Side-chain substitutions in a minibinder against a bacterial peroxiredoxin

The target is a bacterial peroxiredoxin with this sequence: MSTNEPITNESTPADLPKPVDDGAADHLTGVAVPHLTLPSTSGDAVELAAVRGTWVLFVYPSTGVPGQELPEGWDDVPGARGCTPEACGFRDNFEALQSTGIAAVYGLSMQSTDVQTEAAERLQLPYPLLSDSTLDLAGSLGLPTFVLHGITYYRRLTLIIGHGVIEHVFYPVFPTATHASDVTTWLHAR

The starting design is a minibinder of 63 residues: NEIAEIEAEIARLRERRRELERRASQAGGPEYYRARREMRAVFRRKQRLYMALFRLQGRRAAA

Co-folded model of the target and the binder:
């Protein structure tokens, strides 16, 4: 049974709080990506330190699940809403990103691969989503998180990684709908 | 060539997905779930091929 509610694809409410740069990502540029292997929606595990060349990792809090409400208070957390527009943006800019010479695009959150596969299939994402349900990447890199109702979520950010080292960080990410285009522009200018 | 082979396989998987969608829409019970399971497998393979194509075409764009 289809729902009649699009999940943030067509609009993001104009009154959502904007995230501010709190400095939580200032330490990341120049840091080596850890030896961490994560399951993915493609069925292949991805070893982050083994991804060659320059690549993009966008980190997001959590997608909605059709037929389920977002957690109470979600709209009050700056930057938490907008996972679907962000993911669709990277889908829609996939060929433009390819033209910049990068080797890969991945999304990452604490959600399970099963939940991520439902979203990736529904949105027809050409790139895999990576599951970090134990927050190992946050532990290794000191990535920013937030807690809502006892659950820890990643705050939204995007890493440009080159030859195993973080070269650039987009944090905070806002608006989510134009973020992939901003990343593409940055990659062309580098 | 390898890019052309990947593109052809992606096209075959798109057609397979359409056929599976038709079967799922006309089916009940076990046939529906079998079609859905196969659709997921097709999607996973398509993702792997898109990533392979991405790397191959990105290398050529960078050259």
């Amino acid at each position: 049974m289809s729902t009649n509610e699009p999940i943030t694809n067509e609009s993001t409410p104009a009154d959502l709080p904007k995230p501010v740069d709190d400095g939580a990502a200032d330490h990341l540029t120049g840091v080596a990506v850890p030896h961490l292997t994560l399951p993915s929606t493609s069925g292949d595990a991805v070893e982050l330190a083994a991804v060659r060349g320059t690549w993009v990792l966008f980190v997001y809090p959590s997608t909605g699940v059709p037929g389920q409400e977002l957690p109470e208070g979600w709209d009050d957390v700056p930057g938490a809403r907008g996972c679907t527009p962000e993911a669709c943006g990277f889908r829609d800019n996939f060929e433009a990103l390819q033209s910049t010479g990068i080797a890969a695009v991945y999304g990452l959150s604490m959600q399970s691969t099963d939940v991520q596969t439902e979203a990736a299939e529904r949105l027809q994402l050409p790139y895999p989503l990576l599951s970090d349900s134990t927050l190992d990447l946050a532990g290794s890199l000191g990535l920013p998180t937030f807690v809502l109702h006892g659950i820890t979520y990643y705050r939204r950010l995007t890493l440009i990684i080159g030859h195993g080292v973080i070269e650039h960080v987009f944090y905070p990410v806002f608006p989510t709908a134009t973020h992939a285009s901003d990343v593409t522009t940055w990659l062309h200018a580098r | 060539n390898e890019i052309a082979e990947i593109e052809a396989e992606i096209a075959r998987l798109r057609e397979r997905r359409r056929e599976l969608e038709r079967r799922a829409s006309q089916a009940g019970g076990p046939e529906y779930y079998r079609a859905r399971r196969e659709m997921r497998a097709v999607f996973r393979r398509k993702q792997r091929l898109y990533m392979a194509l991405f790397r191959l075409q990105g290398r050529r764009a960078a050259a």

The binder lays its second helix across the site. At one end, the target offers the helical residues T117, A120 and E121. In the middle lie its loops T41 to D44 and Q124 to P128, and at the other end is a largely hydrophobic patch around F94, L97 and I102 to V105. Every structure and binding outcome here is a computer prediction, with nothing measured. Each step makes a substitution in the parent, meaning the best design so far.

1. Is the R17→H variant predicted to bind the target less well than the parent? Yes, far less well. R17 sits on the binder's first helix and only grazes the target's Q124. Histidine keeps no stable contact, and the binder's Q47 also loses its packing against the target's P126. Histidine is shorter than arginine and mostly uncharged, so reach or charge may matter, but these small contact changes hardly explain so large a drop. R17 stays.

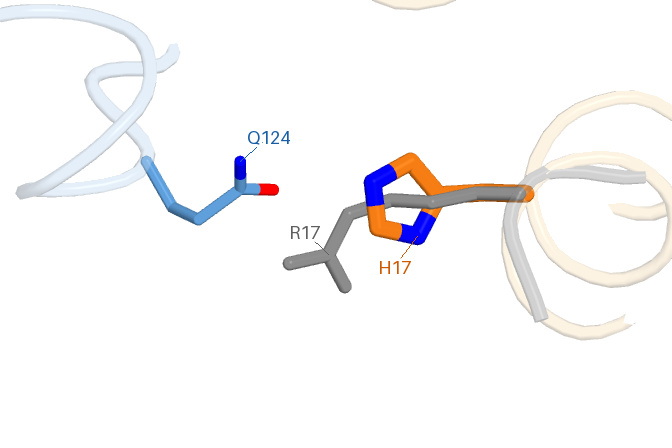
R17→H beside the target's Q124, with the old side chain in gray, the new one in orange and the target in blue. Throughout, dashed lines are the polar contacts of just the one model drawn; the text counts only contacts that most of the models share.

2. Which word fits the predicted binding of the Q47→H variant, stronger or weaker? Weaker, by a wide margin. From the second helix, Q47 reaches between the target's loops, hydrogen bonding to T41 and to the backbone of S42, L125 and Y127 while resting against S42, P126, Y127 and P128. With histidine, the binder cannot be placed on the target with confidence. A rigid ring may fit poorly where a slender amide lies, though there are no reliable new contacts to confirm it. Q47 is kept.

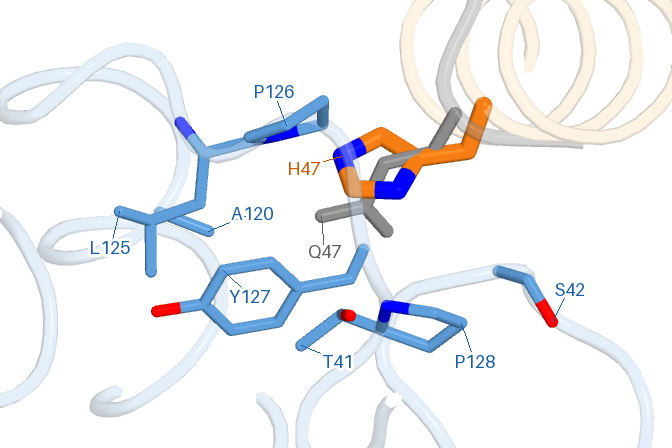
Q47→H among the target's T41, S42 and L125 to P128.

3. Is F54→M an upgrade over the parent for predicted binding? Yes, it's an upgrade. Toward the end of the second helix, methionine meets the same target residues as phenylalanine: F94, L97, Q98 and I102 to V105. Nearby, the binder's Y50 gains contact with the target's F94 as M51 loses it, and the binder's Q47 and Q57 stop packing against the target's P126 and Q98, respectively. A flexible hydrophobic chain may follow this surface more comfortably than a flat ring. The M54 design becomes the parent.

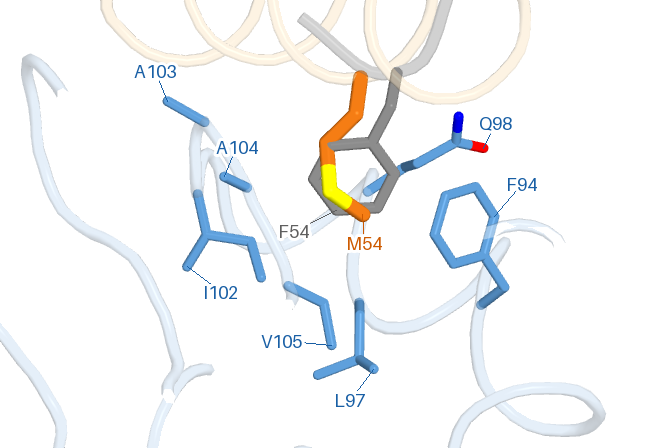
F54→M with the target's F94, L97, Q98 and I102 to V105.

4. True or false: relative to the parent, G58→A is expected to favor binding? True. Glycine, late in the second helix, only brushes the target's G101 and I102, whereas alanine settles against the target's A103. The added methyl group probably extends the hydrophobic contact, and alanine's greater preference for a helix may also steady this end of the binder. A58 is carried forward with M54.

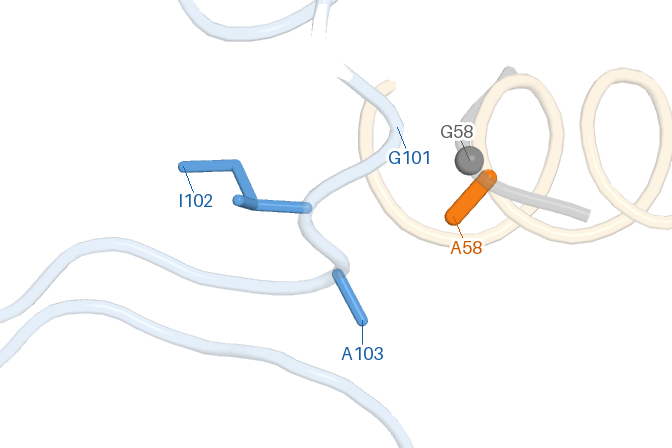
G58→A next to the target's G101, I102 and A103.

5. Does the Y50→Q variant bind less well than the parent in the prediction? No, about as well. At this second-helix position, glutamine lies against the target's F94 and P126 just as tyrosine does, although the binder's M54 loses touch with the target's L97. The aromatic ring appears dispensable, perhaps because glutamine's methylene groups cover enough of the same surface. With no clear gain, the parent keeps Y50.

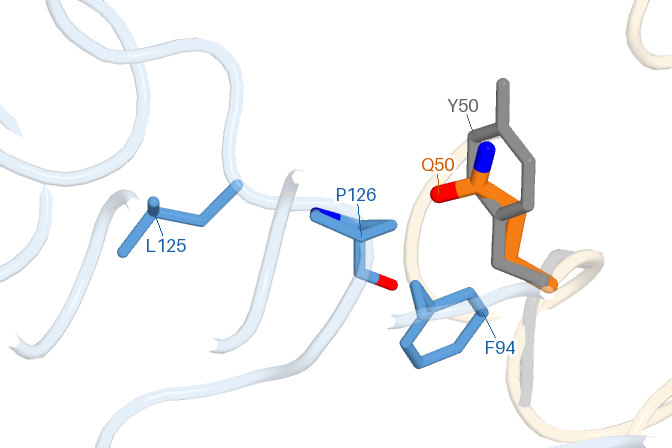
Y50→Q near the target's F94, L125 and P126.

6. Stronger or weaker: which describes the modelled binding of Q47→L? Neither; it is about equal. Leucine gives up glutamine's hydrogen bonds to the loops and instead nestles against the target's T41, S42, P126, Y127 and P128. The binder's M51 trades the target's Y127 for S42, and the binder's R48 stops leaning on the target's D44. Polar groups must shed water to bond at an interface, so a hydrophobic side chain of similar size can plausibly break even without those bonds. Q47 remains.

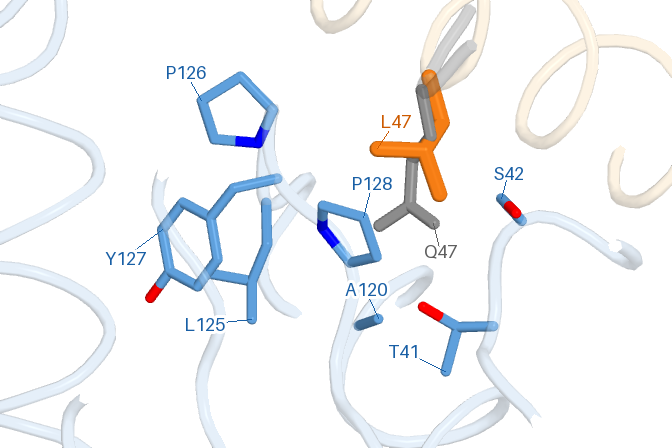
Q47→L with the target's loop residues T41, S42 and L125 to P128.

7. Is Q47→F an upgrade for computed binding? No, it's a steep downgrade. The parent's hydrogen bonds to the target's loops are beyond phenylalanine's chemistry, and no trustworthy arrangement of the complex emerges. Since leucine does without those bonds, their loss alone is an unlikely cause. Shape is the better inference: glutamine and leucine are accommodated, while the rings of histidine and phenylalanine apparently are not. The parent is unchanged.

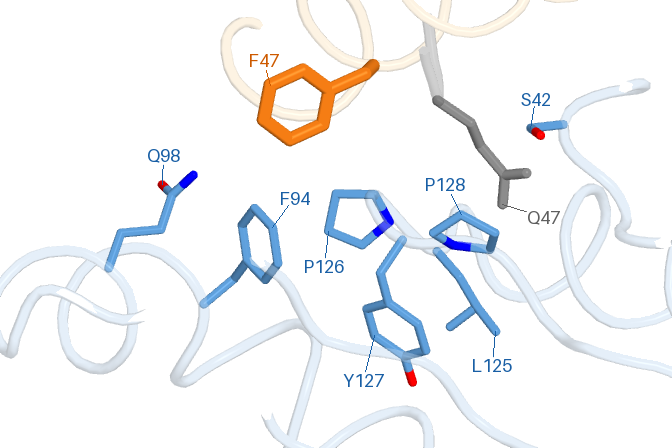
Q47→F with the target's S42, F94, Q98 and L125 to P128.

8. True or false: F43→Y should favor binding, according to the prediction? False; it is predicted to disfavor binding strongly. F43, on the second helix, rests against the target's A120, E121 and Q124. Tyrosine keeps these contacts and adds hydrogen bonds to the target backbone at A120 and L125, while the binder's R48 shifts its packing from the target's D44 to S42. The contacts do not account for the loss. Possibly the hydroxyl crowds the site, or costs more to bury than its bonds repay. Tyrosine is not retained.

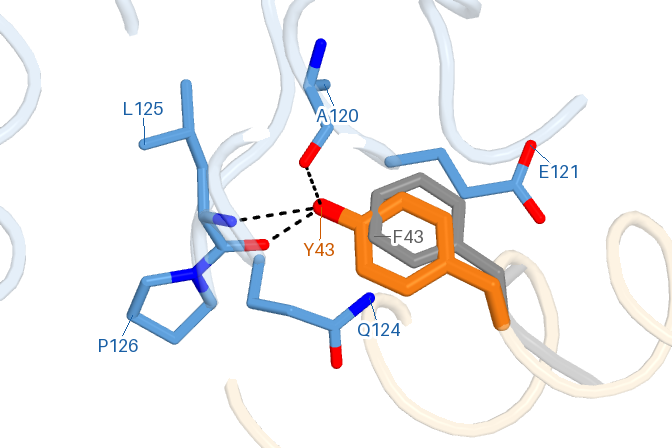
F43→Y alongside the target's A120, E121, Q124 and L125.

9. Is the M54→F variant expected to bind less well than the parent? Yes, less well. This restores the original phenylalanine, now with A58 about a helical turn away. Both side chains again touch the target's F94, L97, Q98 and I102 to V105, so the identity of the partners cannot explain the difference. The preference for methionine holds with either glycine or alanine at binder position 58, which suggests that it comes from the fit of the side chain itself. M54 stays.

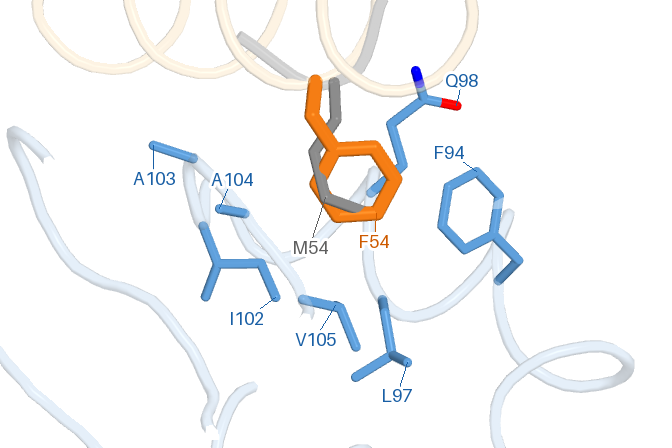
M54→F at the target's F94, L97, Q98 and I102 to V105.

10. With R17→H made in the present parent, is predicted binding stronger or weaker? Weaker. Here the first-helix arginine lies against the target's Q124, which histidine only skims. The penalty is smaller than in the starting design but points the same way, supporting the idea that a long, positively charged side chain is useful for reaching the target from this helix. The parent keeps R17.

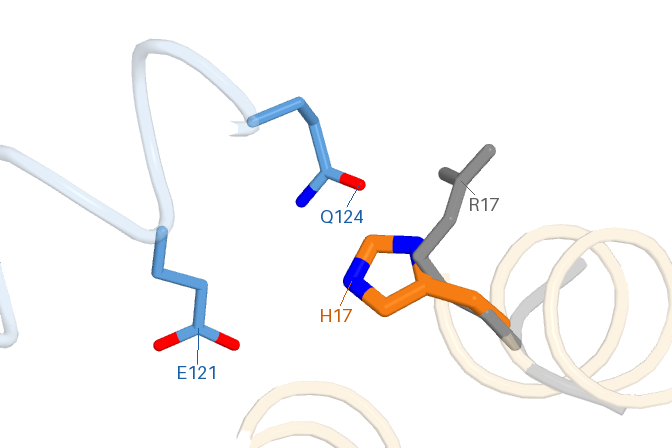
R17→H near the target's E121 and Q124.

11. Is A58→S an upgrade over the parent for modelled binding? No, it's a sideways move. Serine preserves alanine's contact with the target's A103 and adds a hydrogen bond to the backbone of the target's G101. That bond may be offset by the cost of taking the hydroxyl out of water, or by serine's weaker preference for a helix. Either small side chain seems to serve, and A58 remains.

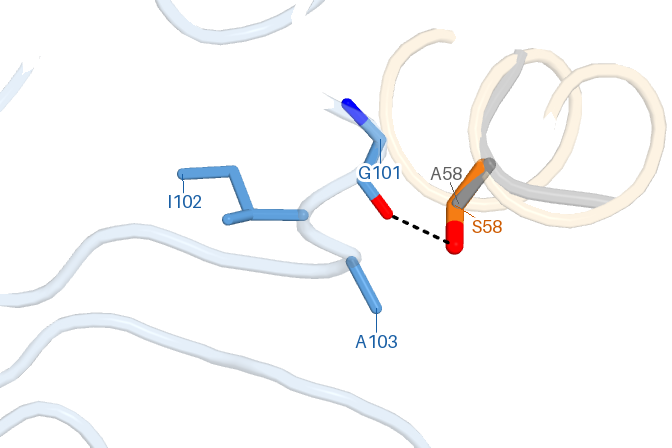
A58→S beside the target's G101, I102 and A103.

12. True or false: compared with the parent, F43→L is predicted to favor binding? True. Leucine holds on to the target's A120 and E121 but lets go of Q124. The surroundings of the target's E121 also change: the binder's R17 forms a salt bridge with it in place of R40, and the binder's M39 comes into contact with it. The smaller side chain may let these neighbors settle more favorably, a reading that fits the order of leucine over phenylalanine over tyrosine. L43 joins M54 and A58 in the parent.

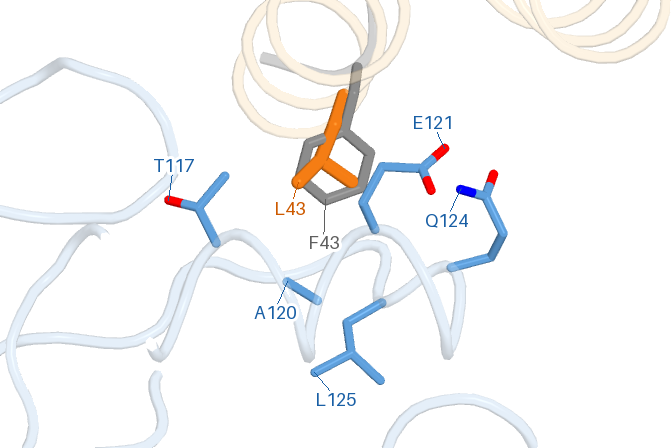
F43→L with the target's T117, A120, E121 and Q124.

13. Does the K46→H variant bind less well than the parent, as computed? Yes, much less well. K46, on the second helix, donates a hydrogen bond to the target's Q124, and histidine scarcely reaches that residue. The binder's R17 picks up a hydrogen bond to the same glutamine, and its R36 gains a salt bridge with the target's E121, but these evidently do not compensate. Lysine's length, its charge or both seem to matter, and K46 is kept.

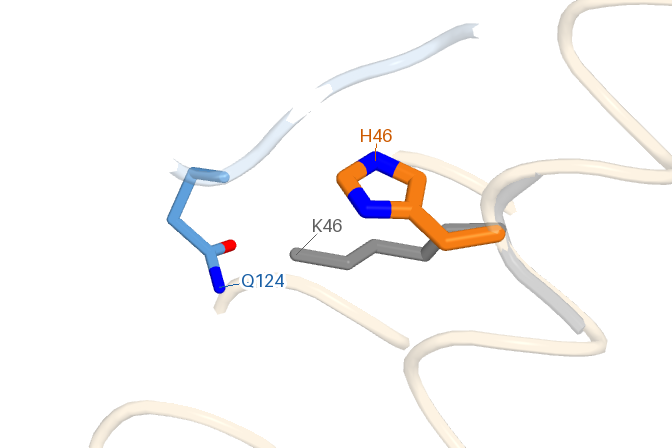
K46→H and the target's Q124.

14. Which is the word for the expected binding of R44→F, stronger or weaker? Weaker, and greatly so. In the parent, this second-helix arginine simply lies against the target's S42. With phenylalanine, the binder's placement becomes too uncertain to read contacts from. A bulky, uncharged ring may suit this polar loop poorly, especially with the target's acidic D44 close by, but this substitution cannot separate shape from charge. R44 stays.

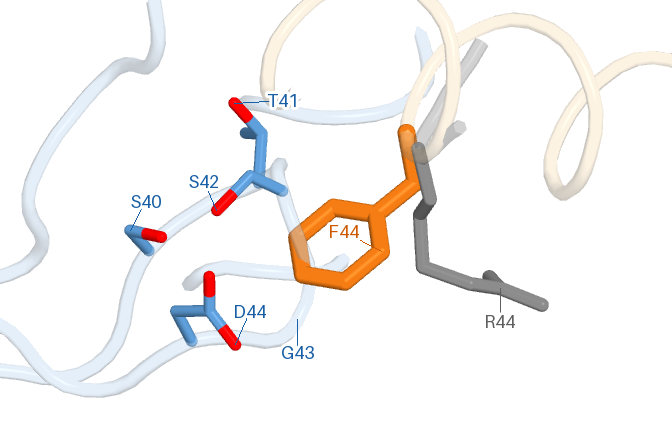
R44→F, laid onto the parent's pose, beside the target's S40 to D44.

15. Is K46→D an upgrade for predicted binding? No, it's a large downgrade. Aspartate loses lysine's hydrogen bond to the target's Q124 and finds no lasting partner. The salt bridge to the target's E121 passes from the binder's R17 to R36, and the binder's M51 gains contact with the target's Y106. Both aspartate and histidine are shorter than lysine and lack its dependable positive charge, so their losses may share a cause. The parent retains K46.

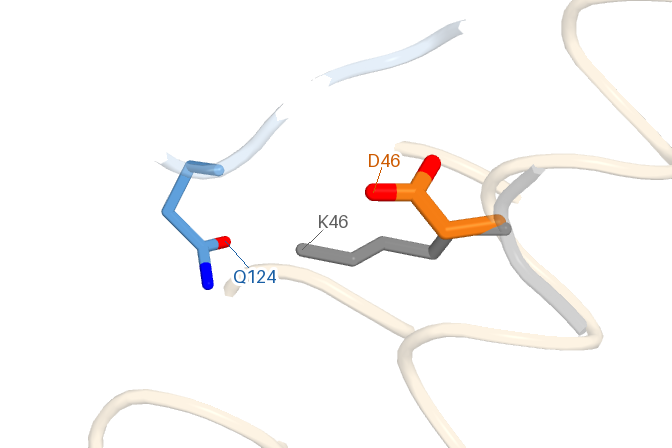
K46→D with the target's Q124.

16. True or false: relative to the parent, L53→A is expected to favor binding? False; predicted binding is essentially unaffected. On the second helix, leucine makes only glancing contact with the target's Q98, and alanine does the same. Trimming the side chain presumably costs little because it contributes little to the interface. L53 is left in place.

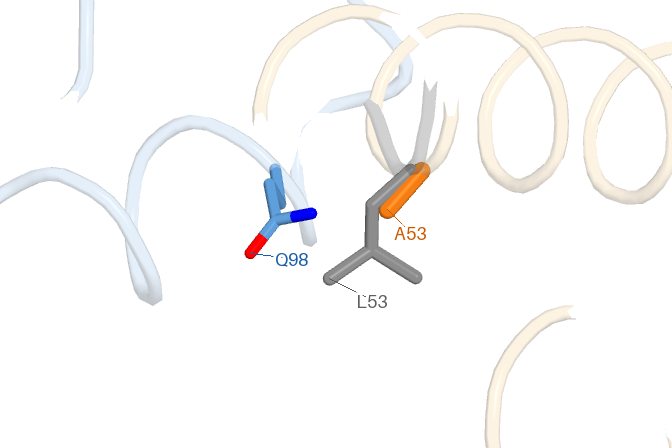
L53→A near the target's Q98.

The best design overall is the one made in step 12, carrying F43→L, F54→M and G58→A. It is predicted to bind far better than the starting design, and its interface is modelled with confidence. Its sequence is: NEIAEIEAEIARLRERRRELERRASQAGGPEYYRARREMRAVLRRKQRLYMALMRLQARRAAA

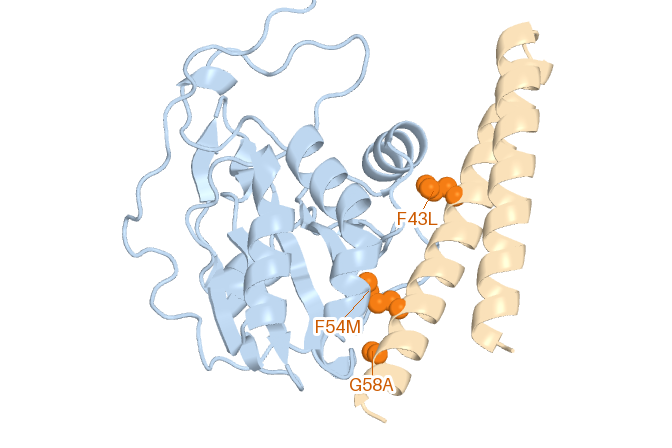
The whole final complex, with the target in pale blue, the binder in pale orange and the substituted side chains L43, M54 and A58 as orange spheres.

What, then, does this target want from a binder? The predictions favor a helix whose hydrophobic side chains are modest in size or flexible: leucine at 43 against the target's A120 and E121, methionine at 54 on the patch around the target's F94 and A104, and alanine or serine at 58 against the target's A103. Between the target's loops, binder position 47 can take either a hydrogen-bonding glutamine or a leucine of similar size.

The predictions also favor keeping the binder's long, positively charged side chains: R17 by the target's E121 and Q124, K46 by its Q124, and R44 by its S42. Binder positions 50 and 53 are more forgiving, accepting glutamine and alanine, respectively. What the predictions disfavor is an aromatic ring at 43, 44, 47 or 54, glycine at 58, and a shorter side chain without the positive charge at 17 or 46. Added hydrogen bonds bring no predicted gain at 43 or 58, where the fit of the side chain appears to count for more.